Designing a minibinder against an Acidovorax monooxygenase

How can a small protein grip a surface where oily side chains, charges of both signs and bare backbone lie close together? Covering nonpolar groups is generally favorable, but a polar group taken out of water needs a new partner. That is the problem posed by this site, which spans helices, strands and loops of an antibiotic biosynthesis monooxygenase from Acidovorax sp.

Target sequence: MPANHAKTHRATARFRIDKFAAPTPAVDEFVAQMKHLQTTLQAQPGCTHAAVLTDLGGPGRFNVLTWVEWQDQASVDAAAAVMQKQFASSGFDPKAFMQRLGVDGDLGVYAAV

Starting binder, a helical design of 81 residues: SPLEALKEFVNKAKFENLEDLQELMKQFKELAEEGRKKIKDPKERKEYEELAAKQKRMLRNDFIMRGLYKPGDEEFLRENQ

A model of the two together, with the target as the first chain:
Amino acid sequence: MPANHAKTHRATARFRIDKFAAPTPAVDEFVAQMKHLQTTLQAQPGCTHAAVLTDLGGPGRFNVLTWVEWQDQASVDAAAAVMQKQFASSGFDPKAFMQRLGVDGDLGVYAAV
Amino acid sequence: SPLEALKEFVNKAKFENLEDLQELMKQFKELAEEGRKKIKDPKERKEYEELAAKQKRMLRNDFIMRGLYKPGDEEFLRENQ
Repeated sequence: MPANHAKTHRATARFRIDKFAAPTPAVDEFVAQMKHLQTTLQAQPGCTHAAVLTDLGGPGRFNVLTWVEWQDQASVDAAAAVMQKQFASSGFDPKAFMQRLGVDGDLGVYAAV
Repeated sequence: SPLEALKEFVNKAKFENLEDLQELMKQFKELAEEGRKKIKDPKERKEYEELAAKQKRMLRNDFIMRGLYKPGDEEFLRENQ
């Protein structure tokens, strides 16, 4: 039997971390939309943290980062299903939105090591 | 234009699983190559190739954003960054 819940909990945690290069005129609208989407995610079972971050004017290519933490993979999957329903009912299409604003992205899901 | 054709393809693309994405990526690559062949100016062709790569990333990233990614899909998704 597992002797350490903290170790087991850390091994199951998932991190959705997306990096975006948003043109300067698009940043405010893009950030607002990302915060809006995170409102739904933050309400889902298993979400342990969410943030939208901006760079401080450094030399990096990406100027907006979105960060969402989940207890486990099952929580990620359930939240994805909720988001798919929300996209369908609202008509929001992420790729059309990003094309309109000229935003490029590097999206990923990570586990703690 | 060739670039507008790629944008329309990506905007209309729908998928429910990795197999759908794999077929869409094959079709995207064929359409992108057709467009590249129509561009004779080297500077315009390079610009087209960069913008086409961005469109390919949008398709891949939409799959990930919709939560369709499963353990085991990593190799295909990395190959299509």

All structures and outcomes here are computed rather than measured, and real binding may differ. Each step makes one or more substitutions in the working design, meaning the best so far, and is compared with it.

What happens when R57A removes a positive charge from the binder's third helix?

Result: The substitution is predicted to be neutral and is not kept. R57 forms a salt bridge with target D104, while alanine makes no lasting contact. Binder K54 picks up a bridge to the same aspartate, which may compensate.

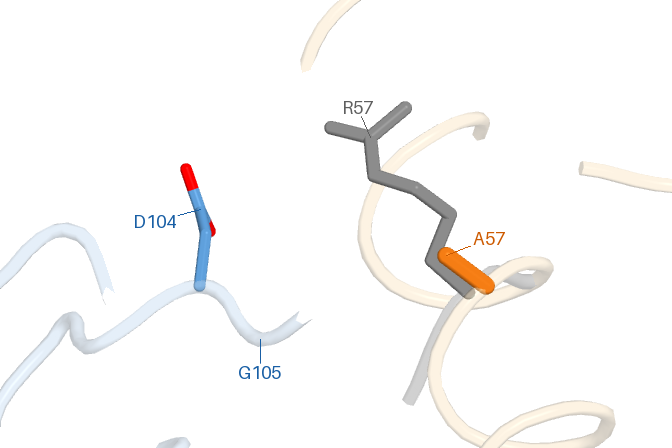
R57A beside target D104 and G105, with the old side chain in gray, the new one in orange and target residues in blue. Here and below, any dashes link polar atoms that lie close in one sampled model; the description keeps to bonds found in a majority of the models.

What if two arginines on that helix become glutamine, through R57Q and R66Q?

Result: The pair is predicted to weaken binding and is set aside. Salt bridges to target D104 and D93 both disappear. Q57 only grazes the target, and Q66 rests against target Q84 without the former hydrogen bonds. Lost charge pairing is a likely cause, though the two effects cannot be separated.

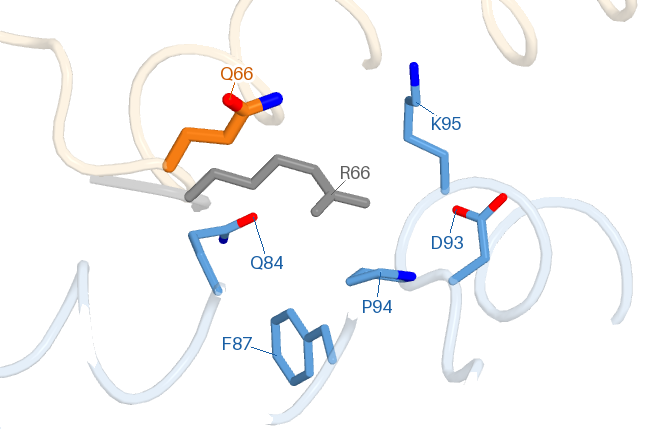
R66Q with target Q84, F87, D93, P94 and K95.

How does the binder fare with N11T in its first helix and M65R in its third?

Result: This variant is far inferior by the score, and it cannot be placed reliably on the target. In the working design, N11 hydrogen-bonds to target Q99 and M65 lies against target P94 and L107. Putting a charge on that nonpolar patch is plausibly costly, but the threonine may share the blame.

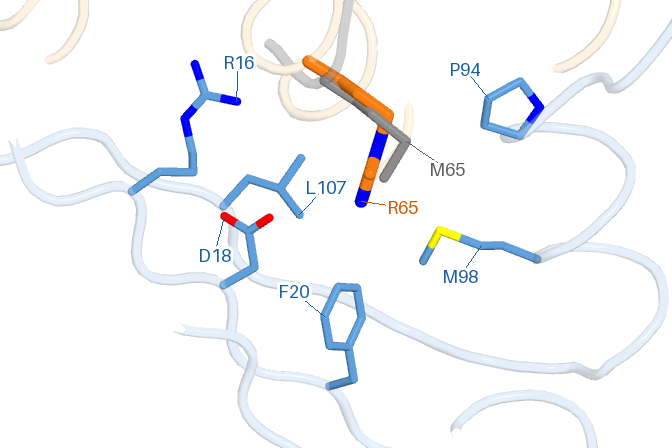
M65R among target R16, D18, F20, P94, M98 and L107.

Does it matter if I64L moves a side-chain branch near the end of the third helix?

Result: The substitution is predicted to strengthen binding and enters the working design. Like isoleucine, leucine touches target L107 and hydrogen-bonds through its backbone to target R16. The gains lie elsewhere: binder D62, M65 and P71 now meet target P94, M34 and Q73, respectively. Moving the branch away from the backbone may let this whole stretch settle more snugly.

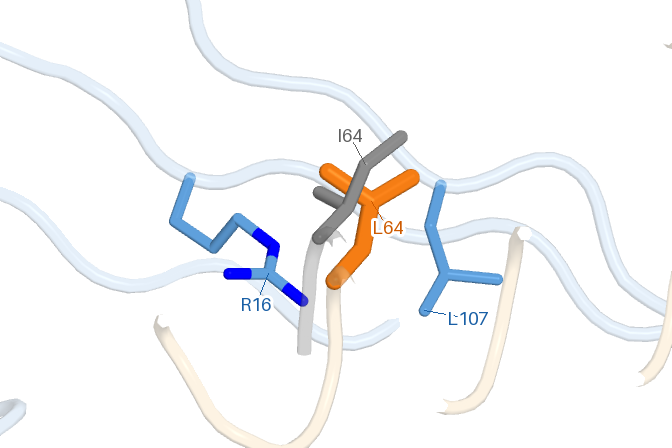
I64L next to target R16 and L107.

What comes of A13E, which puts an acid in a binder loop near target K95?

Result: It is predicted to be neutral, so alanine stays. Either residue reaches K95 through a backbone hydrogen bond, and glutamate adds no salt bridge. New contacts from binder K7 and V10 make no clear difference. Opposite charges can be neighbors without pairing.

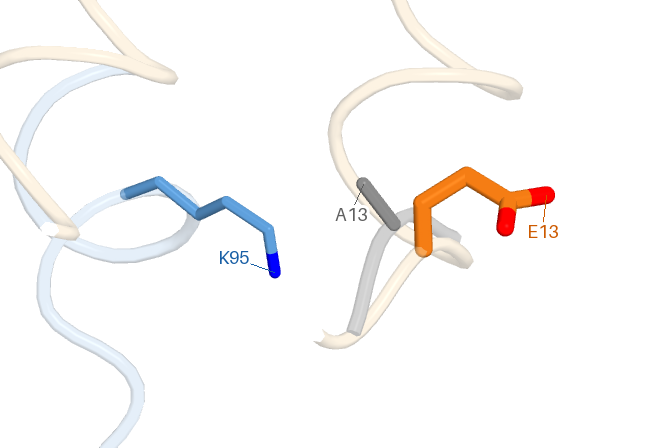
A13E beside target K95.

What does G67V do by adding a side chain to the loop after the third helix?

Result: It is predicted to be strongly deleterious. Valine presses against target A80, which glycine only skims, and binder M58 and D62 gain contacts with target K95. These gains do not explain the outcome. One possibility is that the loop needs a backbone shape that glycine adopts easily and valine does not.

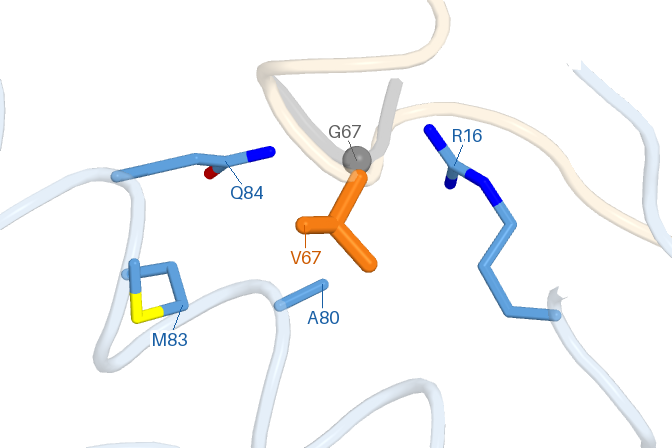
G67V with target R16, A80, M83 and Q84.

How about L68G in that loop, together with the charge reversal E75K in the fourth helix?

Result: The pair is inferior by the score. L68 only brushes target Q84, glycine loses even that, and position 75 has no lasting contact either way. The contacts say little here, so the cause may lie in a looser loop or altered charge balance.

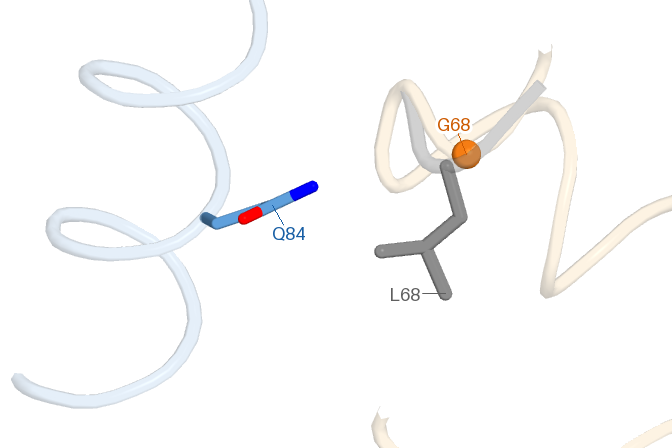
L68G near target Q84.

Does the first helix respond to K7N, which trades lysine for a shorter, uncharged residue?

Result: The substitution is predicted to be harmless, but brings no advantage and is not kept. Both residues only graze target Q99, which suggests that this side chain contributes little.

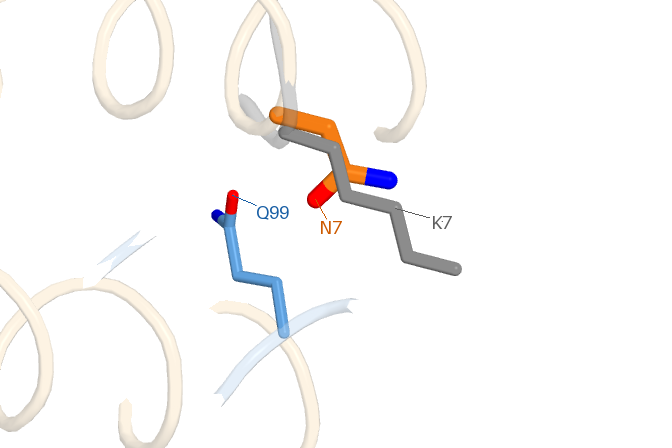
K7N beside target Q99.

Binder D62 sits close to another acid, target D93. What follows when D62H removes its negative charge?

Result: Binding is predicted to weaken greatly. The like-charge pairing goes, but so do the contact with target P94 and the hydrogen bond to the backbone of target K95. Binder L64, M65 and R66 also lose contacts, although the first helix gains some. The small aspartate seems to seat this region in a way that histidine cannot.

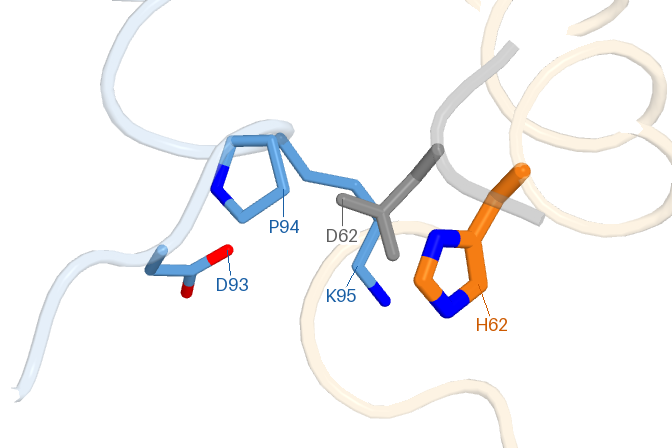
D62H with target D93, P94 and K95.

What changes when R66K exchanges one positive side chain for another at the end of the third helix?

Result: The variant is about level by the score, and arginine remains. Lysine preserves the salt bridge to target D93, the packing against F87 and P94, and the backbone hydrogen bond to Q84. A positive tip on a long hydrocarbon stem appears to serve in either form.

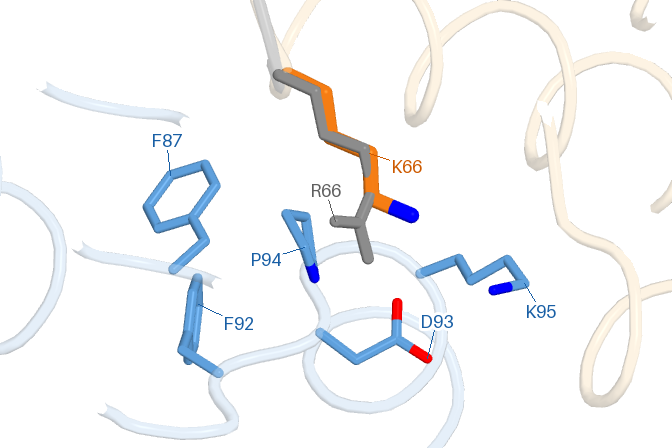
R66K among target F87, F92, D93, P94 and K95.

And if L64A and R66A trim two side chains on this helix to methyl groups?

Result: The pair is predicted to be very harmful, and no dependable bound arrangement emerges. Alanine is probably too short to replace leucine against target L107 or arginine against F87 and P94, and it cannot pair with D93. This step does not show which loss matters more.

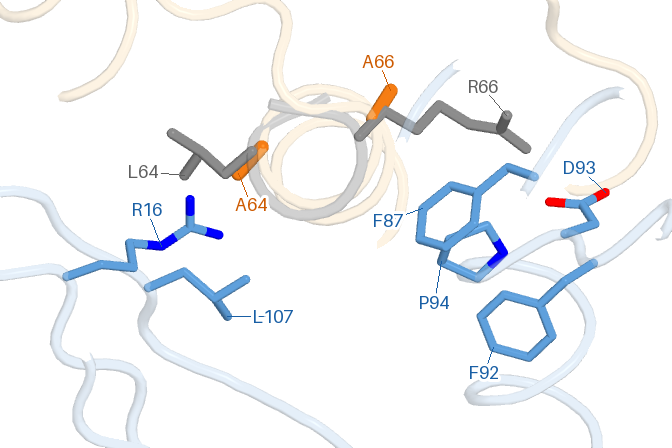
R66A and L64A laid onto the earlier design's pose, with target R16, F87, D93, P94 and L107.

How does L68I, a swap between isomers, play out in the loop after the third helix?

Result: It is far inferior by the score. Isoleucine sits more firmly against target Q84, but binder R66 loses its backbone hydrogen bond to that residue and binder P71 loses its packing against target Q73. Branching next to the backbone may distort the loop. Equal size and similar chemistry do not make residues interchangeable.

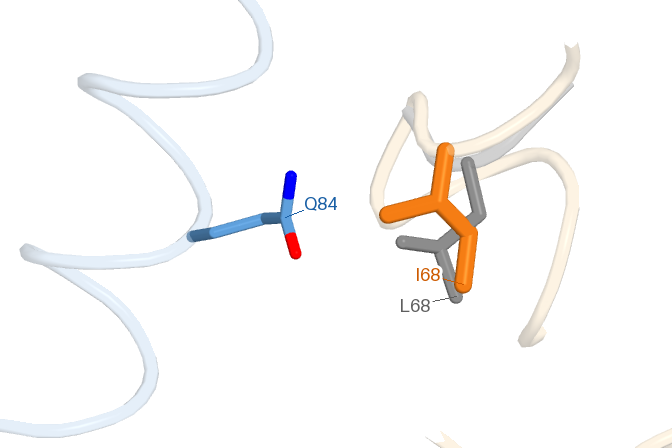
L68I next to target Q84.

Further along the loop, what is the effect of P71H?

Result: The substitution is predicted to be deleterious. Proline rests against target Q73, whereas histidine hardly reaches it, and binder D62 loses its packing against target P94. Proline's rigid ring may help hold the loop in position.

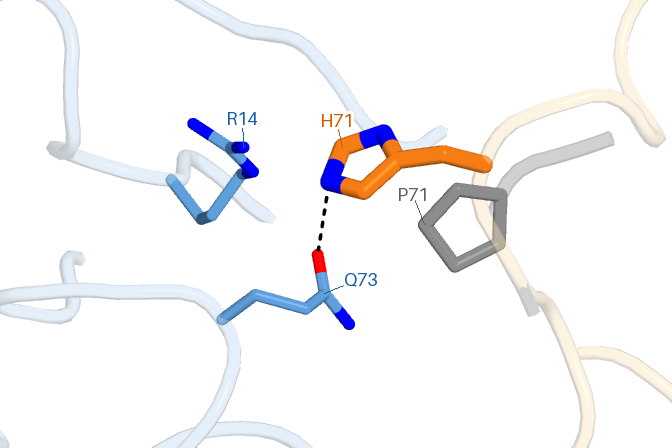
P71H with target R14 and Q73.

What happens when K54R and M58F place larger side chains earlier in the third helix?

Result: The pair is superior by the score, and both join I64L in the working design. R54 keeps the hydrogen bond to the backbone of target G102 but no longer lies against D104. F58 covers target M98 and Q99, as methionine did, and binder R57 is no longer close to the like charge of target R61. The aromatic ring may fill its space better, but neither substitution is tested alone.

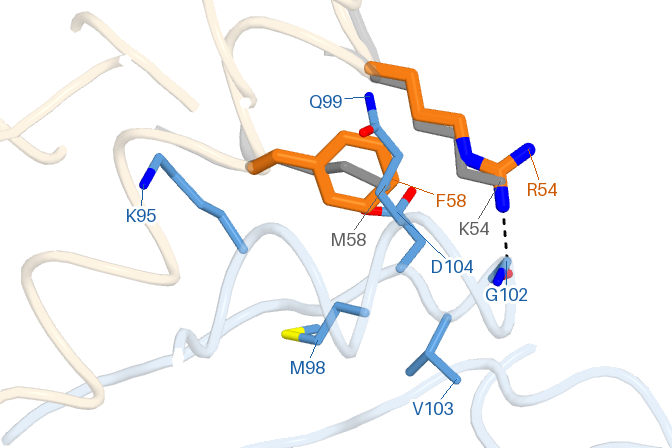
M58F and K54R with target K95, M98, Q99, G102, V103 and D104.

Suppose R57I makes a charged position oily while L64K does the reverse. How does the binder respond?

Result: A large weakening of binding is predicted, with no trustworthy placement on the target. Isoleucine cannot reproduce the salt bridge from R57 to target D104, and lysine brings a charge to where L64 meets target L107. Since R57A was tolerated earlier, L64K is the likelier culprit, though that remains an inference.

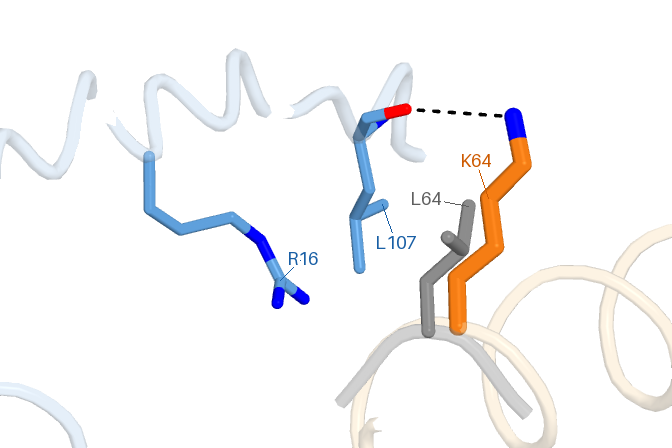
L64K beside target R16 and L107.

What do V10I in the first helix and N61E in the third achieve together?

Result: They are predicted to be harmful. I10 adds a backbone hydrogen bond to target K95. E61 keeps asparagine's bond to the backbone of target G105 and adds packing, but brings a negative charge near target D104. Binder R54 and R66 also lose hydrogen bonds to target G102 and Q84. Repulsion and these losses may outweigh the extra contact.

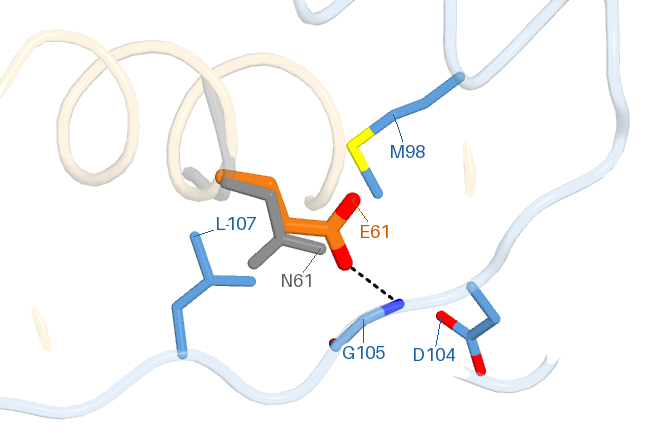
N61E among target M98, D104, G105 and L107.

What about a positive charge at that position, N61R, combined with P71L in the loop?

Result: This variant is far inferior by the score, and its bound position is uncertain. N61 fits against target L107 while bonding to the G105 backbone, a space that may be too tight for arginine. Replacing P71 was already unfavorable with histidine, so either substitution could be responsible.

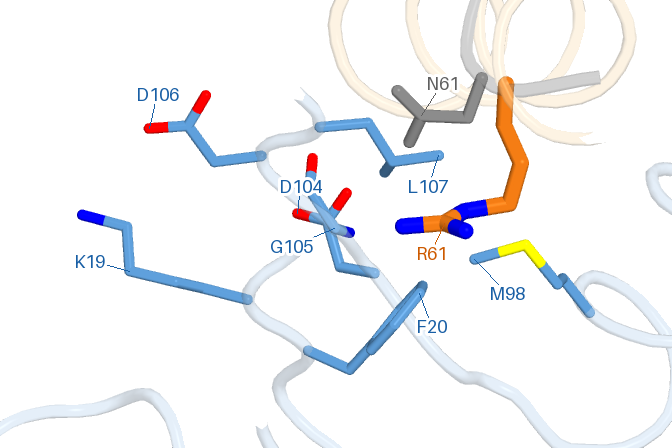
N61R laid onto the earlier design's pose, with target F20, M98, D104, G105 and L107.

Does adding a hydroxyl group to the binder's ring, through F58Y, make a difference?

Result: It is predicted to be neutral, and phenylalanine stays. Tyrosine lies against target M98 and Q99 in the same way and gains no hydrogen bond, so the shared ring probably does the work.

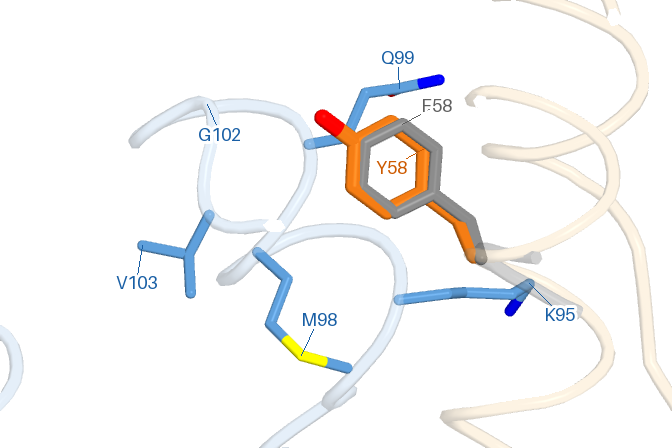
F58Y with target K95, M98, Q99, G102 and V103.

What happens when R54M replaces a charged side chain on the third helix with a flexible, nonpolar one?

Result: The substitution is predicted to be beneficial and is carried forward. Methionine gives up the hydrogen bond to the backbone of target G102 and instead nestles against G102 and D104. Binder K7 also gains a backbone hydrogen bond to target Q99. Close packing may be worth more here than a polar bond that competes with water.

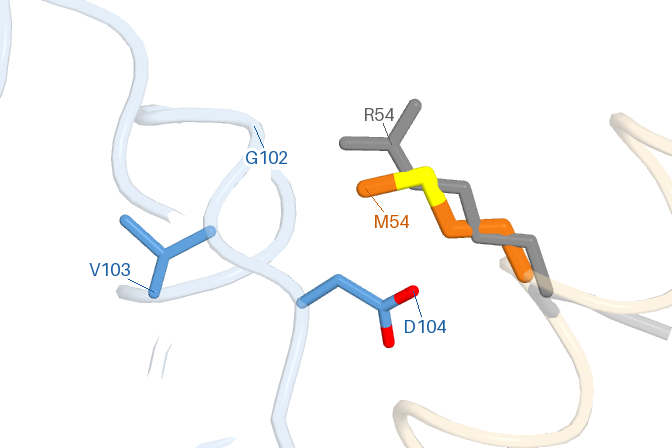
R54M beside target G102, V103 and D104.

The best design overall carries K54M, M58F and I64L relative to the start. It is far superior to the starting design by the score, and its interface is predicted with confidence.

Final sequence: SPLEALKEFVNKAKFENLEDLQELMKQFKELAEEGRKKIKDPKERKEYEELAAMQKRFLRNDFLMRGLYKPGDEEFLRENQ

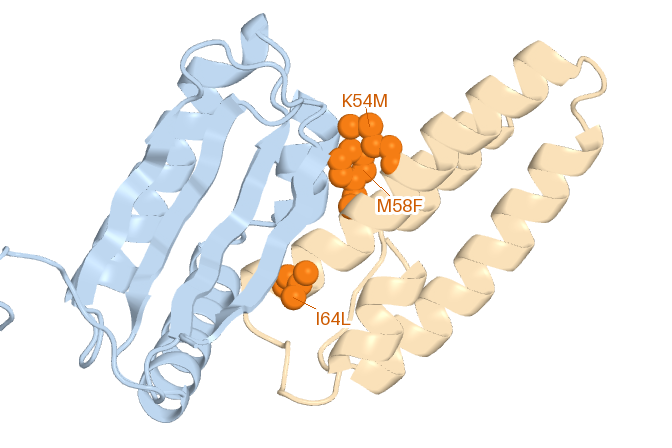
The final complex, with the target in pale blue, the binder in pale orange and side chains that differ from the start as orange spheres.

What, then, does this target want from a binder? The predictions favor an interface carried mainly by the third helix, with well-fitted nonpolar side chains. Binder M65 lies among target F20, M34, P94, M98 and L107, with leucine at 64 also against L107. Phenylalanine or tyrosine at 58 covers target M98 and Q99, and methionine suits position 54.

Around this core, the predictions favor compact polar residues, N61 and D62, that bond to the target backbone at G105 and K95. Arginine or lysine at 66 pairs with target D93. Binder R57 pairs with target D104, though it was dispensable while K54 could stand in. Binder N11 and Q55 hydrogen-bond to target Q99, while positions 7 and 13 bond through their backbones and tolerate the substitutions tried.

The predictions argue against disturbing the loop residues G67, L68 and P71, or replacing D62 with histidine to escape a nearby like charge. Less firmly, because the evidence comes from paired substitutions, they also argue against charges at 61, 64 or 65 and against removing the charge at 66.